Scientist: The target is the bacterial large ribosomal subunit protein uL13: MKTFVAKPHEVKRDWFVIDAKGKVLGRVASEVARRLRGKHKPEFTPHVDTGDYIVIINAADIVVTGNKAQDKKYFRHTTYPGGIRETNFEKLQERFPGRAIQKAVKGMLPKGPLGYAMIKKLKVYAGAEHPHTAQQPKPLDI

The starting minibinder is: DKEEFLRILRSDLRFVQDEIAFIKGILRKDKMSKGMYRFIKRFLRWSQEEARELQRMIREVEAQ

In silico complex, binder last:
């Protein structure tokens, strides 16, 4: 009969790590949102948080050129690929590292407590280091 | 556990409110290209929406 209905405490959650260096913001955000919602899992239930934990590293090197793929060919010389090289963005990234990614992802999640729980599973780090080694996050190639 | 959840939500709200103030400072004080201005305005709108959601969640938890 119906033997599978995901319950919050019964959901097995994996950890993944994504290297954001050189990746386009919208592309990263789409994949992260999909994984946080758990749609890729067979036990997916719309009202239950079945998603995984996602670690983002090198978030400072994300490409934030909107959705224009041709802007990716613009620059990769420094830490400023694409069309955004102004000090205003650098100030924002320095003070609030990773927030651009978090906000883009949040816009693709449900509103309210369920979406709040989902976004808490996203861990974003400006550089290459993160404190989740014990969880052994699996590399995710996107 | 209600009180701890409220503590977390209020902490998140304060963080977002500090972020909003910082972004408004950038928009007021810094010169920037039109493209960067639009991006940072979008960033601000996202933060403002986040703050409103957190405020709503706090009210809902307080009413329980």
């Amino acid at each position: 009969m119906k033997t599978f209905v995901a319950k919050p405490h019964e959901v097995k959650r994996d950890w993944f790590v994504i290297d954001a260096k050189g990746k386009v913001l919208g592309r990263v955000a789409s994949e992260v949102a999909r994984r946080l919602r758990g749609k890729h899992k067979p036990e997916f239930t719309p009202h239950v948080d079945t998603g995984d934990y996602i670690v983002i590293i090198n978030a400072a090197d994300i490409v934030v050129t909107g959705n224009k793929a041709q802007d990716k060919k613009y620059f990769r010389h420094t830490t400023y690929p694409g069309g955004i090289r102004e000090t205003n963005f650098e100030k924002l990234q320095e003070r609030f590292p990773g927030r651009a990614i978090q906000k883009a992802v949040k816009g693709m999640l449900p509103k309210g407590p369920l979406g709040y729980a989902m976004i808490k599973k996203l861990k974003v780090y400006a550089g290459a280091e993160h404190p989740h080694t014990a969880q052994q996050p699996k590399p995710l190639d996107i | 556990d209600k009180e701890e959840f409220l503590r977390i939500l209020r902490s998140d709200l304060r963080f977002v409110q500090d972020e909003i103030a910082f972004i408004k400072g950038i928009l007021r004080k810094d010169k920037m290209s039109k493209g960067m201005y639009r991006f940072i305005k979008r960033f601000l709108r996202w933060s403002q929406e986040e703050a409103r959601e957190l405020q709503r969640m706090i009210r809902e938890v307080e009413a329980q």

Colleague: Every structure and binding outcome we discuss comes from computation rather than experiment.

Scientist: With the starting binder as the reference, how does F5Q/F22V/I26Q affect the thermodynamic favourability of binding?

Colleague: It is predicted to be about the same, so the reference stays. Binder position 5 loses its contact with target Tyr116. Binder Phe22 lies against target Lys91, Leu92, Arg95 and Phe96, of which the smaller valine reaches only Phe96. The new Gln26 may compensate by hydrogen bonding to the target's Asn88 backbone and, along with binder Ile40, picking up target Leu92.

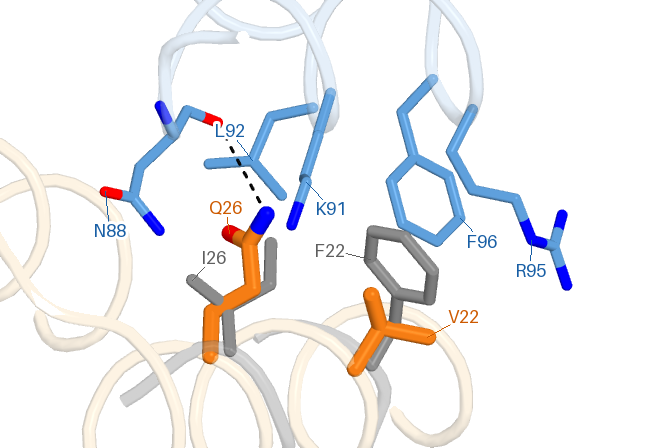
F22V/I26Q near target Asn88, Leu92 and Phe96, with old side chains gray, new ones orange and target residues blue. Each close-up shows one of several predicted models, with close polar atoms joined by dashes; a bond that most other predictions lack is treated as absent in the text.

Scientist: What is the expected binding outcome of E49D?

Colleague: Probably unchanged binding. Neither acid at this position in the binder's second helix makes a lasting contact with the target.

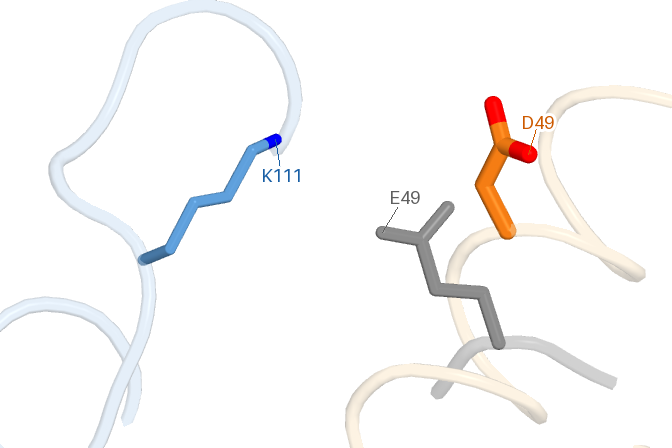
E49D with target Lys111.

Scientist: How would you describe the impact of K31P on binding?

Colleague: Negligible, the prediction says. Lysine and proline alike only graze target Asn88 from the loop between the binder's helices.

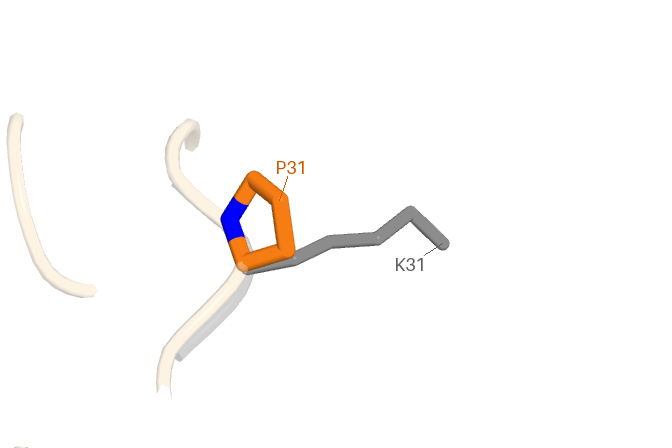
K31P, with no target residue near enough to draw.

Scientist: Does D12E change how favourable binding is?

Colleague: Not appreciably, as modelled. The longer acid keeps the hydrogen bond and packing with target Tyr116 and the salt bridge to target Lys120. Binder Leu54 and Met57 lose touch with target Tyr116 and Pro113, respectively, at no evident cost.

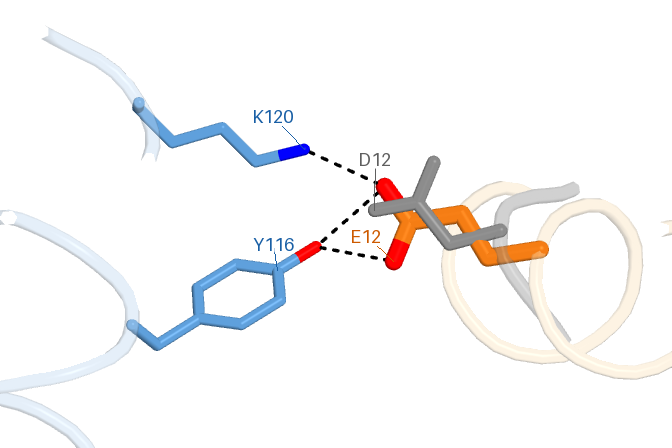
D12E beside target Tyr116 and Lys120.

Scientist: What should we expect from E19D/W46N/S47K?

Colleague: Much weaker predicted binding, with no reliable placement on the target. In the reference, binder Glu19 forms salt bridges with target Arg99 and Lys103, binder Trp46 rests on target Lys103 and Ala104, and binder Ser47 hydrogen bonds to that same lysine. A shorter acid, a lost ring and an added positive charge could each suit this basic patch poorly.

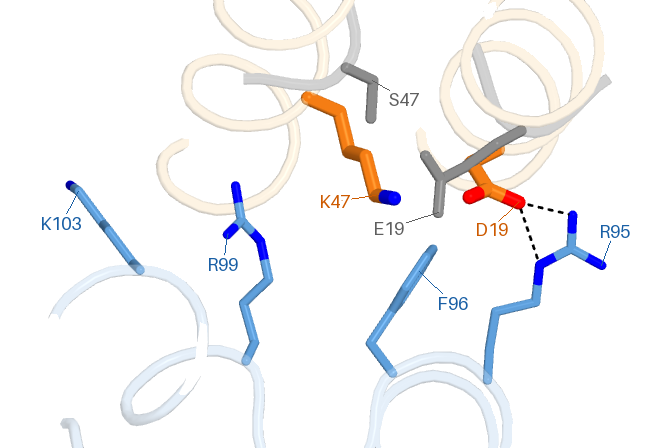
E19D/S47K with target Arg95, Phe96, Arg99 and Lys103.

Scientist: What is the impact of F22W/M36R/F43Y?

Colleague: Negative, by prediction. The binder's Trp22 and Tyr43 meet the same target residues as the phenylalanines they replace. Its Arg36 keeps methionine's contact with target Phe89 but loses Asn88, and binder Asp12 no longer nestles against target Tyr116. Extra bulk or a charge beside a nonpolar ring might be responsible, but no mutation is isolated.

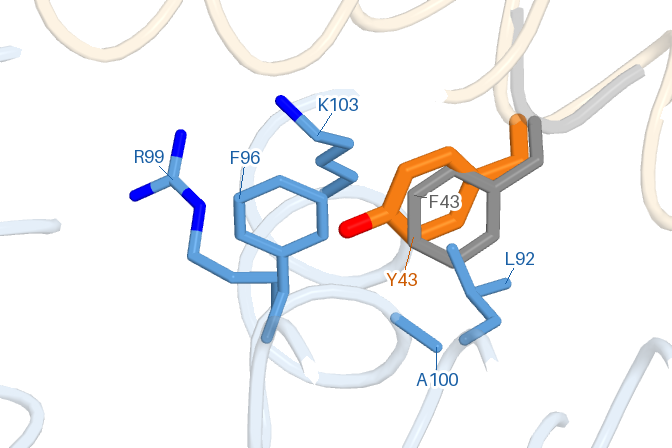
F43Y among target Leu92, Arg99, Ala100 and Lys103.

Scientist: How is the favourability of binding affected by I8A/E19Y/M36A?

Colleague: It is predicted to fall sharply, and the modelled complex is too uncertain to read. Binder Ile8 only brushes target Tyr116, so the other mutations are likelier causes. Tyrosine lacks the charge that pairs with target Arg99 and Lys103, and alanine lacks methionine's reach toward target Asn88 and Phe89.

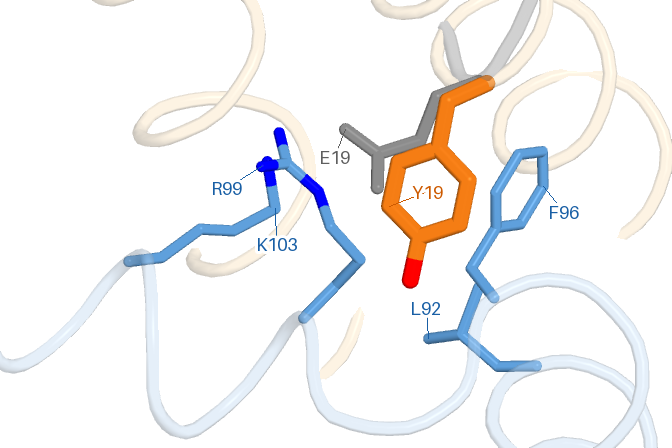
E19Y laid onto the reference pose, with target Phe96, Arg99 and Lys103.

Scientist: What is the expected outcome of D12G/M32L/E50D?

Colleague: Probably greatly diminished binding, again without a dependable structure. Glycine removes the side chain that engages target Tyr116 and Lys120, and tends to loosen helices. Leucine reshapes the loop residue lying against target Asn88. Binder Glu50 pairs with target Arg99 and Lys103, which aspartate may be too short to reach.

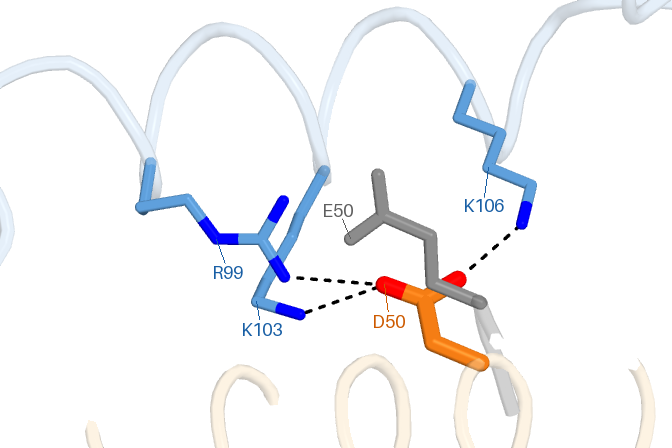
E50D with target Arg99, Lys103 and Lys106.

Scientist: How would you describe the impact of E19D/F43L/E50D?

Colleague: Strongly negative in the prediction, and the binder shifts. Its Asp19 pairs with target Arg95 and Arg99, giving up Lys103. Its Leu43 only skims target Leu92, whereas phenylalanine sits among Leu92, Arg99, Ala100 and Lys103. Its Asp50 forms no salt bridges. Both acids keep their charge, which suggests that reach matters, although the lost ring may contribute.

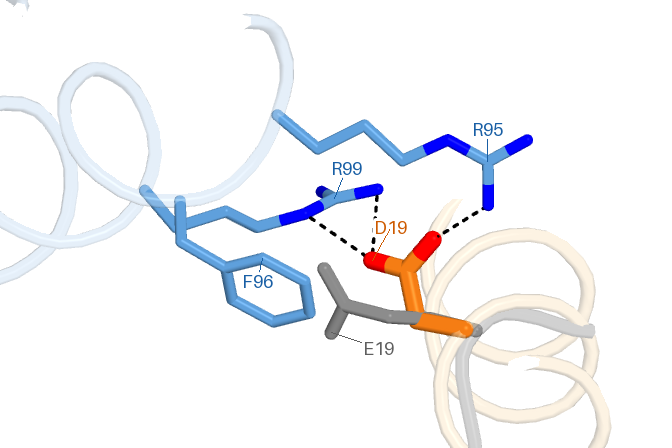
E19D with target Arg95, Phe96 and Arg99, the old binder laid onto the new pose.

Scientist: Does D30E make binding more or less favourable?

Colleague: Neither, as computed, so the starting design remains the reference. Either acid forms a salt bridge with target Lys91. Glutamate trades a hydrogen bond to target Asn88 for packing, while the backbone of binder Lys31 gains a hydrogen bond to that asparagine.

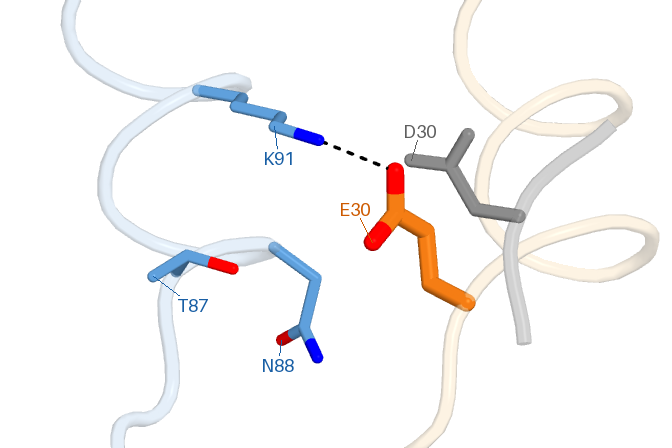
D30E near target Thr87, Asn88 and Lys91.

Scientist: What binding outcome is expected for F43Q?

Colleague: Improved binding is predicted, and this candidate becomes the reference. Glutamine retains the ring's contacts with target Leu92 and Ala100, gives up Arg99, and adds hydrogen bonding with Lys103, partly through backbone. Binder Glu50 loses its salt bridge to that lysine. I infer that an amide suits this partly polar spot because it can both pack and hydrogen bond.

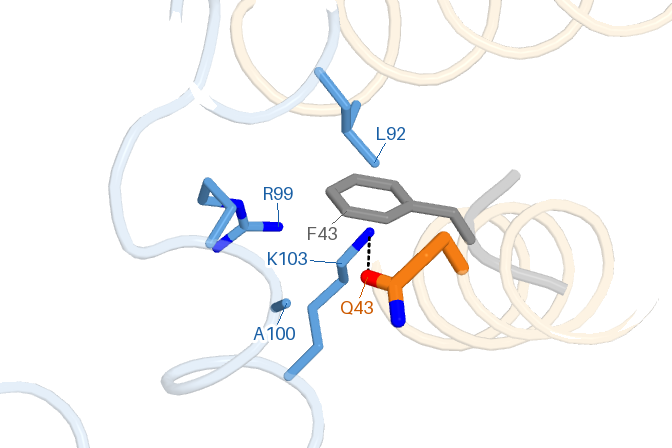
F43Q among target Leu92, Arg99, Ala100 and Lys103.

Scientist: On that reference, what impact does L9M/E19K/F22L have?

Colleague: A large negative one is predicted, with no trustworthy bound arrangement. Lysine at binder position 19 would face target Arg99 and Lys103, plausibly turning attraction into repulsion. The other mutations alter side chains that cover target Tyr116 and the patch around Phe96, so they may share the blame.

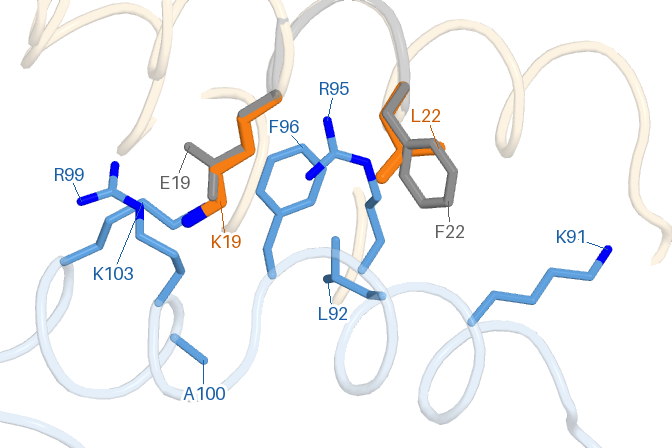
E19K/F22L laid onto the reference pose, with target Leu92, Phe96, Arg99 and Lys103.

Scientist: How does I26L affect the favourability of binding?

Colleague: It is essentially unaffected in the model. Isoleucine leans on target Asn88 and leucine on target Lys91, apparently an even exchange.

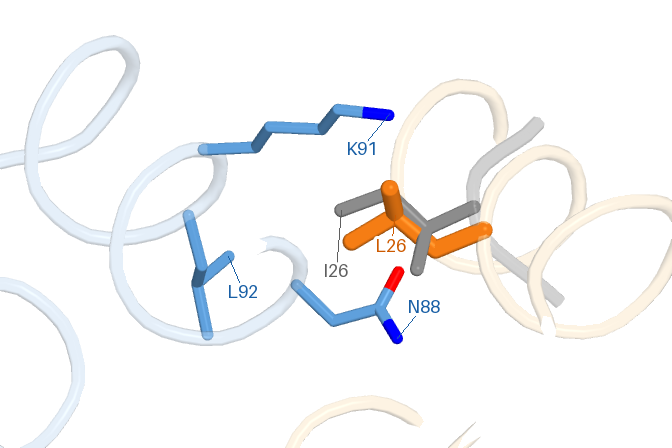
I26L beside target Asn88, Lys91 and Leu92.

Scientist: What do you expect from I8E/I23L/E53D?

Colleague: Better predicted binding, making this the new reference. Binder Asp53 keeps the hydrogen bond to the target's Gly112 backbone, but swaps a salt bridge with Lys106 for packing against Lys111. Binder position 8 stays peripheral, and position 23 eases away from target Leu92.

Elsewhere, binder Glu19 and Met36 gain packing with target Lys103 and Glu86, respectively. The hydrogen bond to target Asn88 passes from binder Asp30 to the Lys31 backbone, and binder Gln43 leaves target Leu92. These mixed changes don't single out a cause.

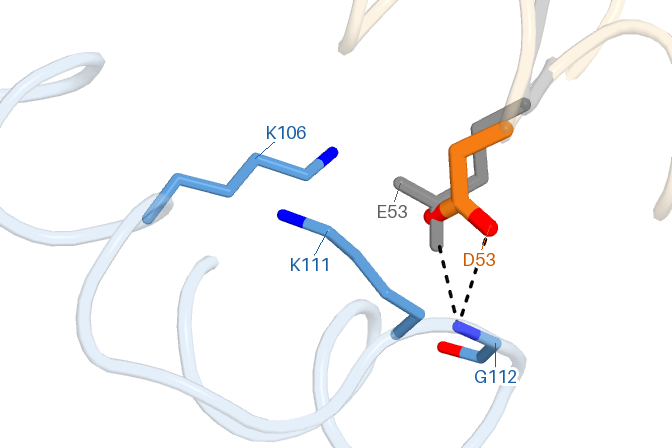
E53D with target Lys106, Lys111 and Gly112.

Scientist: How would you describe the impact of V16A/D30E/W46L?

Colleague: Negligible, going by the prediction. Binder Val16 has little contact to lose, and Glu30 preserves the salt bridge to target Lys91. Binder Leu46 still meets target Lys103, though not Ala104. The binder also lets go of target Glu86 while its Phe39 gains target Leu92. The large tryptophan ring seems dispensable in this combination.

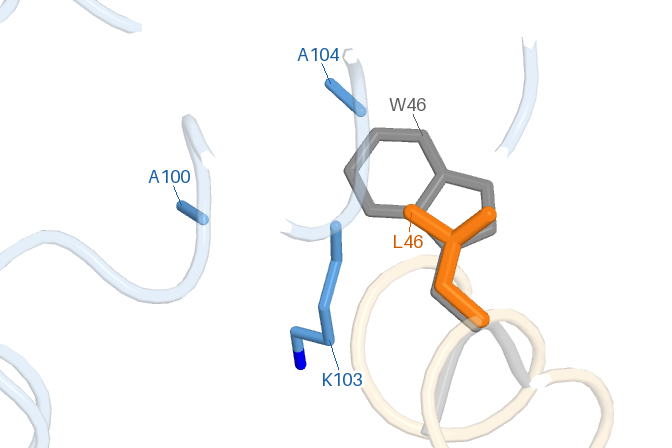
W46L near target Ala100, Lys103 and Ala104.

Scientist: What happens to the favourability of binding with E19W/F22L/E50D?

Colleague: It drops steeply in the prediction, and no convincing complex emerges. In the reference, binder Glu19 pairs with target Arg99 and Lys103, and binder Glu50 with target Arg99 and Lys106. Replacing one acid with a bulky ring and shortening the other probably disrupts that network. Leucine also offers less surface to the patch around target Phe96.

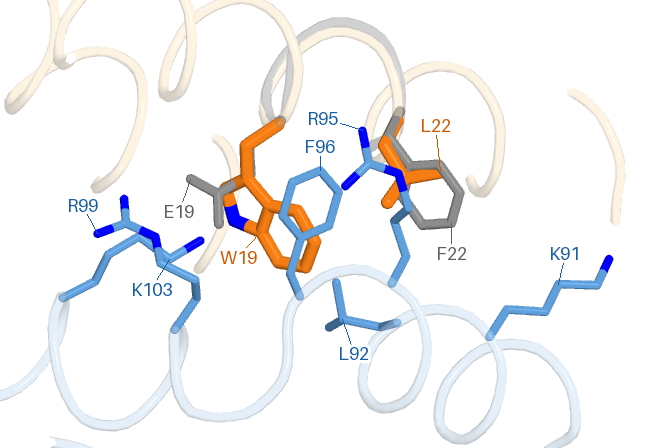
E19W/F22L laid onto the reference pose, with target Leu92, Phe96, Arg99 and Lys103.

Scientist: What is the expected binding outcome of E8R/L9A/M32L?

Colleague: Probably diminished binding. Binder Arg8 and Ala9 make backbone hydrogen bonds with target Tyr116, but leucine's packing on that ring disappears. Binder Leu32 still touches target Asn88, yet the loop loses its polar links to target Glu86, Asn88 and Lys91. Those losses may outweigh new contacts from binder Leu23 and Trp46 to target Leu92 and Leu25, respectively.

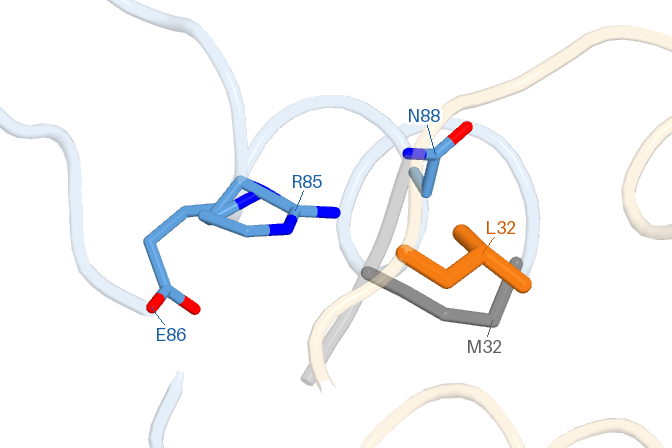
M32L beside target Arg85, Glu86 and Asn88.

Scientist: And the impact of D18E?

Colleague: Predicted to be negligible. Binder Asp18 only grazes target Phe96, while glutamate reaches target Arg95 to form a salt bridge. Surface ion pairs often gain little over contact with water, which may apply here.

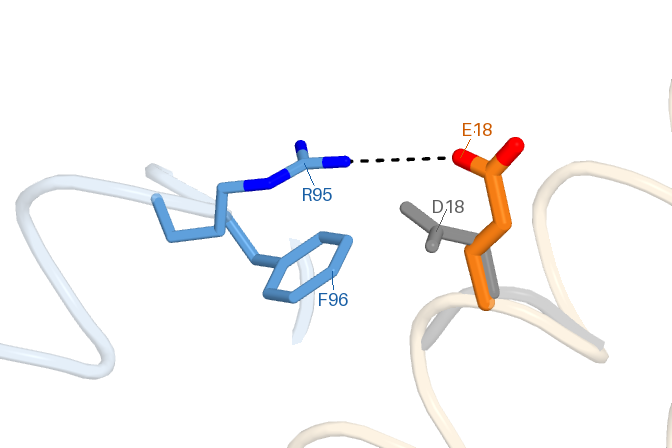
D18E with target Arg95 and Phe96.

Scientist: How is the favourability of binding affected by E8A/S33R/G35A?

Colleague: It is computed to be about level, so the reference stays. Binder position 8 remains marginal. Binder Arg33 turns serine's hydrogen bond with target Glu86 into a salt bridge, and binder Ala35 settles against target Phe75. Losing the backbone hydrogen bond from binder Lys31 to target Asn88 may offset these additions.

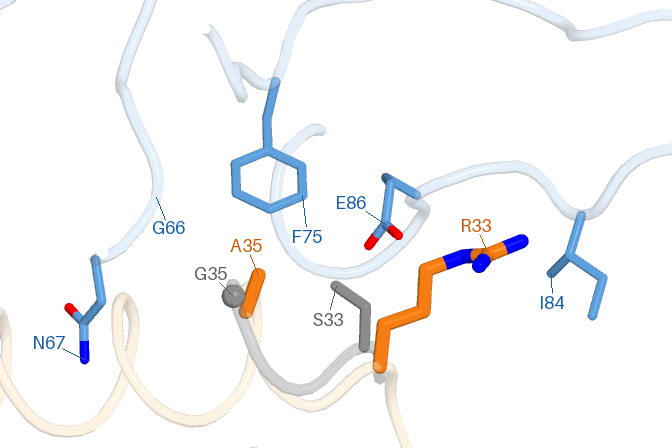
S33R/G35A near target Asn67, Phe75 and Glu86.

Scientist: Which design is best overall?

Colleague: The one carrying F43Q and I8E/I23L/E53D, which is predicted to bind far better than the start: DKEEFLRELRSDLRFVQDEIAFLKGILRKDKMSKGMYRFIKRQLRWSQEEARDLQRMIREVEAQ

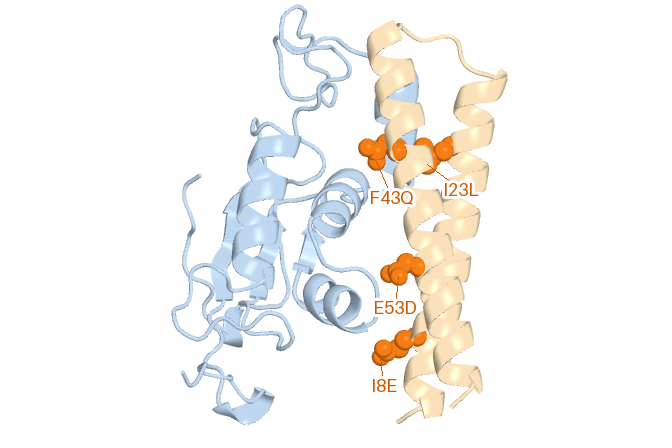
The whole final complex, with the target pale blue, the binder pale orange and the I8E/I23L/F43Q/E53D side chains as orange spheres.

Scientist: So what does this target want from a binder?

Colleague: The predictions favour glutamates at binder positions 19 and 50, facing the target's basic Arg99, Lys103 and Lys106. Nearby, they prefer glutamine to phenylalanine at binder position 43, where it joins Ser47 in hydrogen bonding to target Lys103. That is the only gain traced to a single mutation, since binder Glu8, Leu23 and Asp53 are favoured as a set.

Around that polar centre, the favoured design uses nonpolar side chains. Its Phe15 and Phe22 cover target Phe96, and its Met36 and Phe39 cover target Phe89. Its Phe5, Leu9, Leu54 and Met57 surround target Tyr116. Either acid serves at binder positions 12 and 30, opposite target Lys120 and Lys91.

The predictions argue against replacing binder Glu19 or shortening Glu50. Every candidate that does so fares far worse, though always with other mutations present. They also disfavour F22W/M36R/F43Y and E8R/L9A/M32L as combinations, and give little reward for simply adding a salt bridge at the edge of the interface.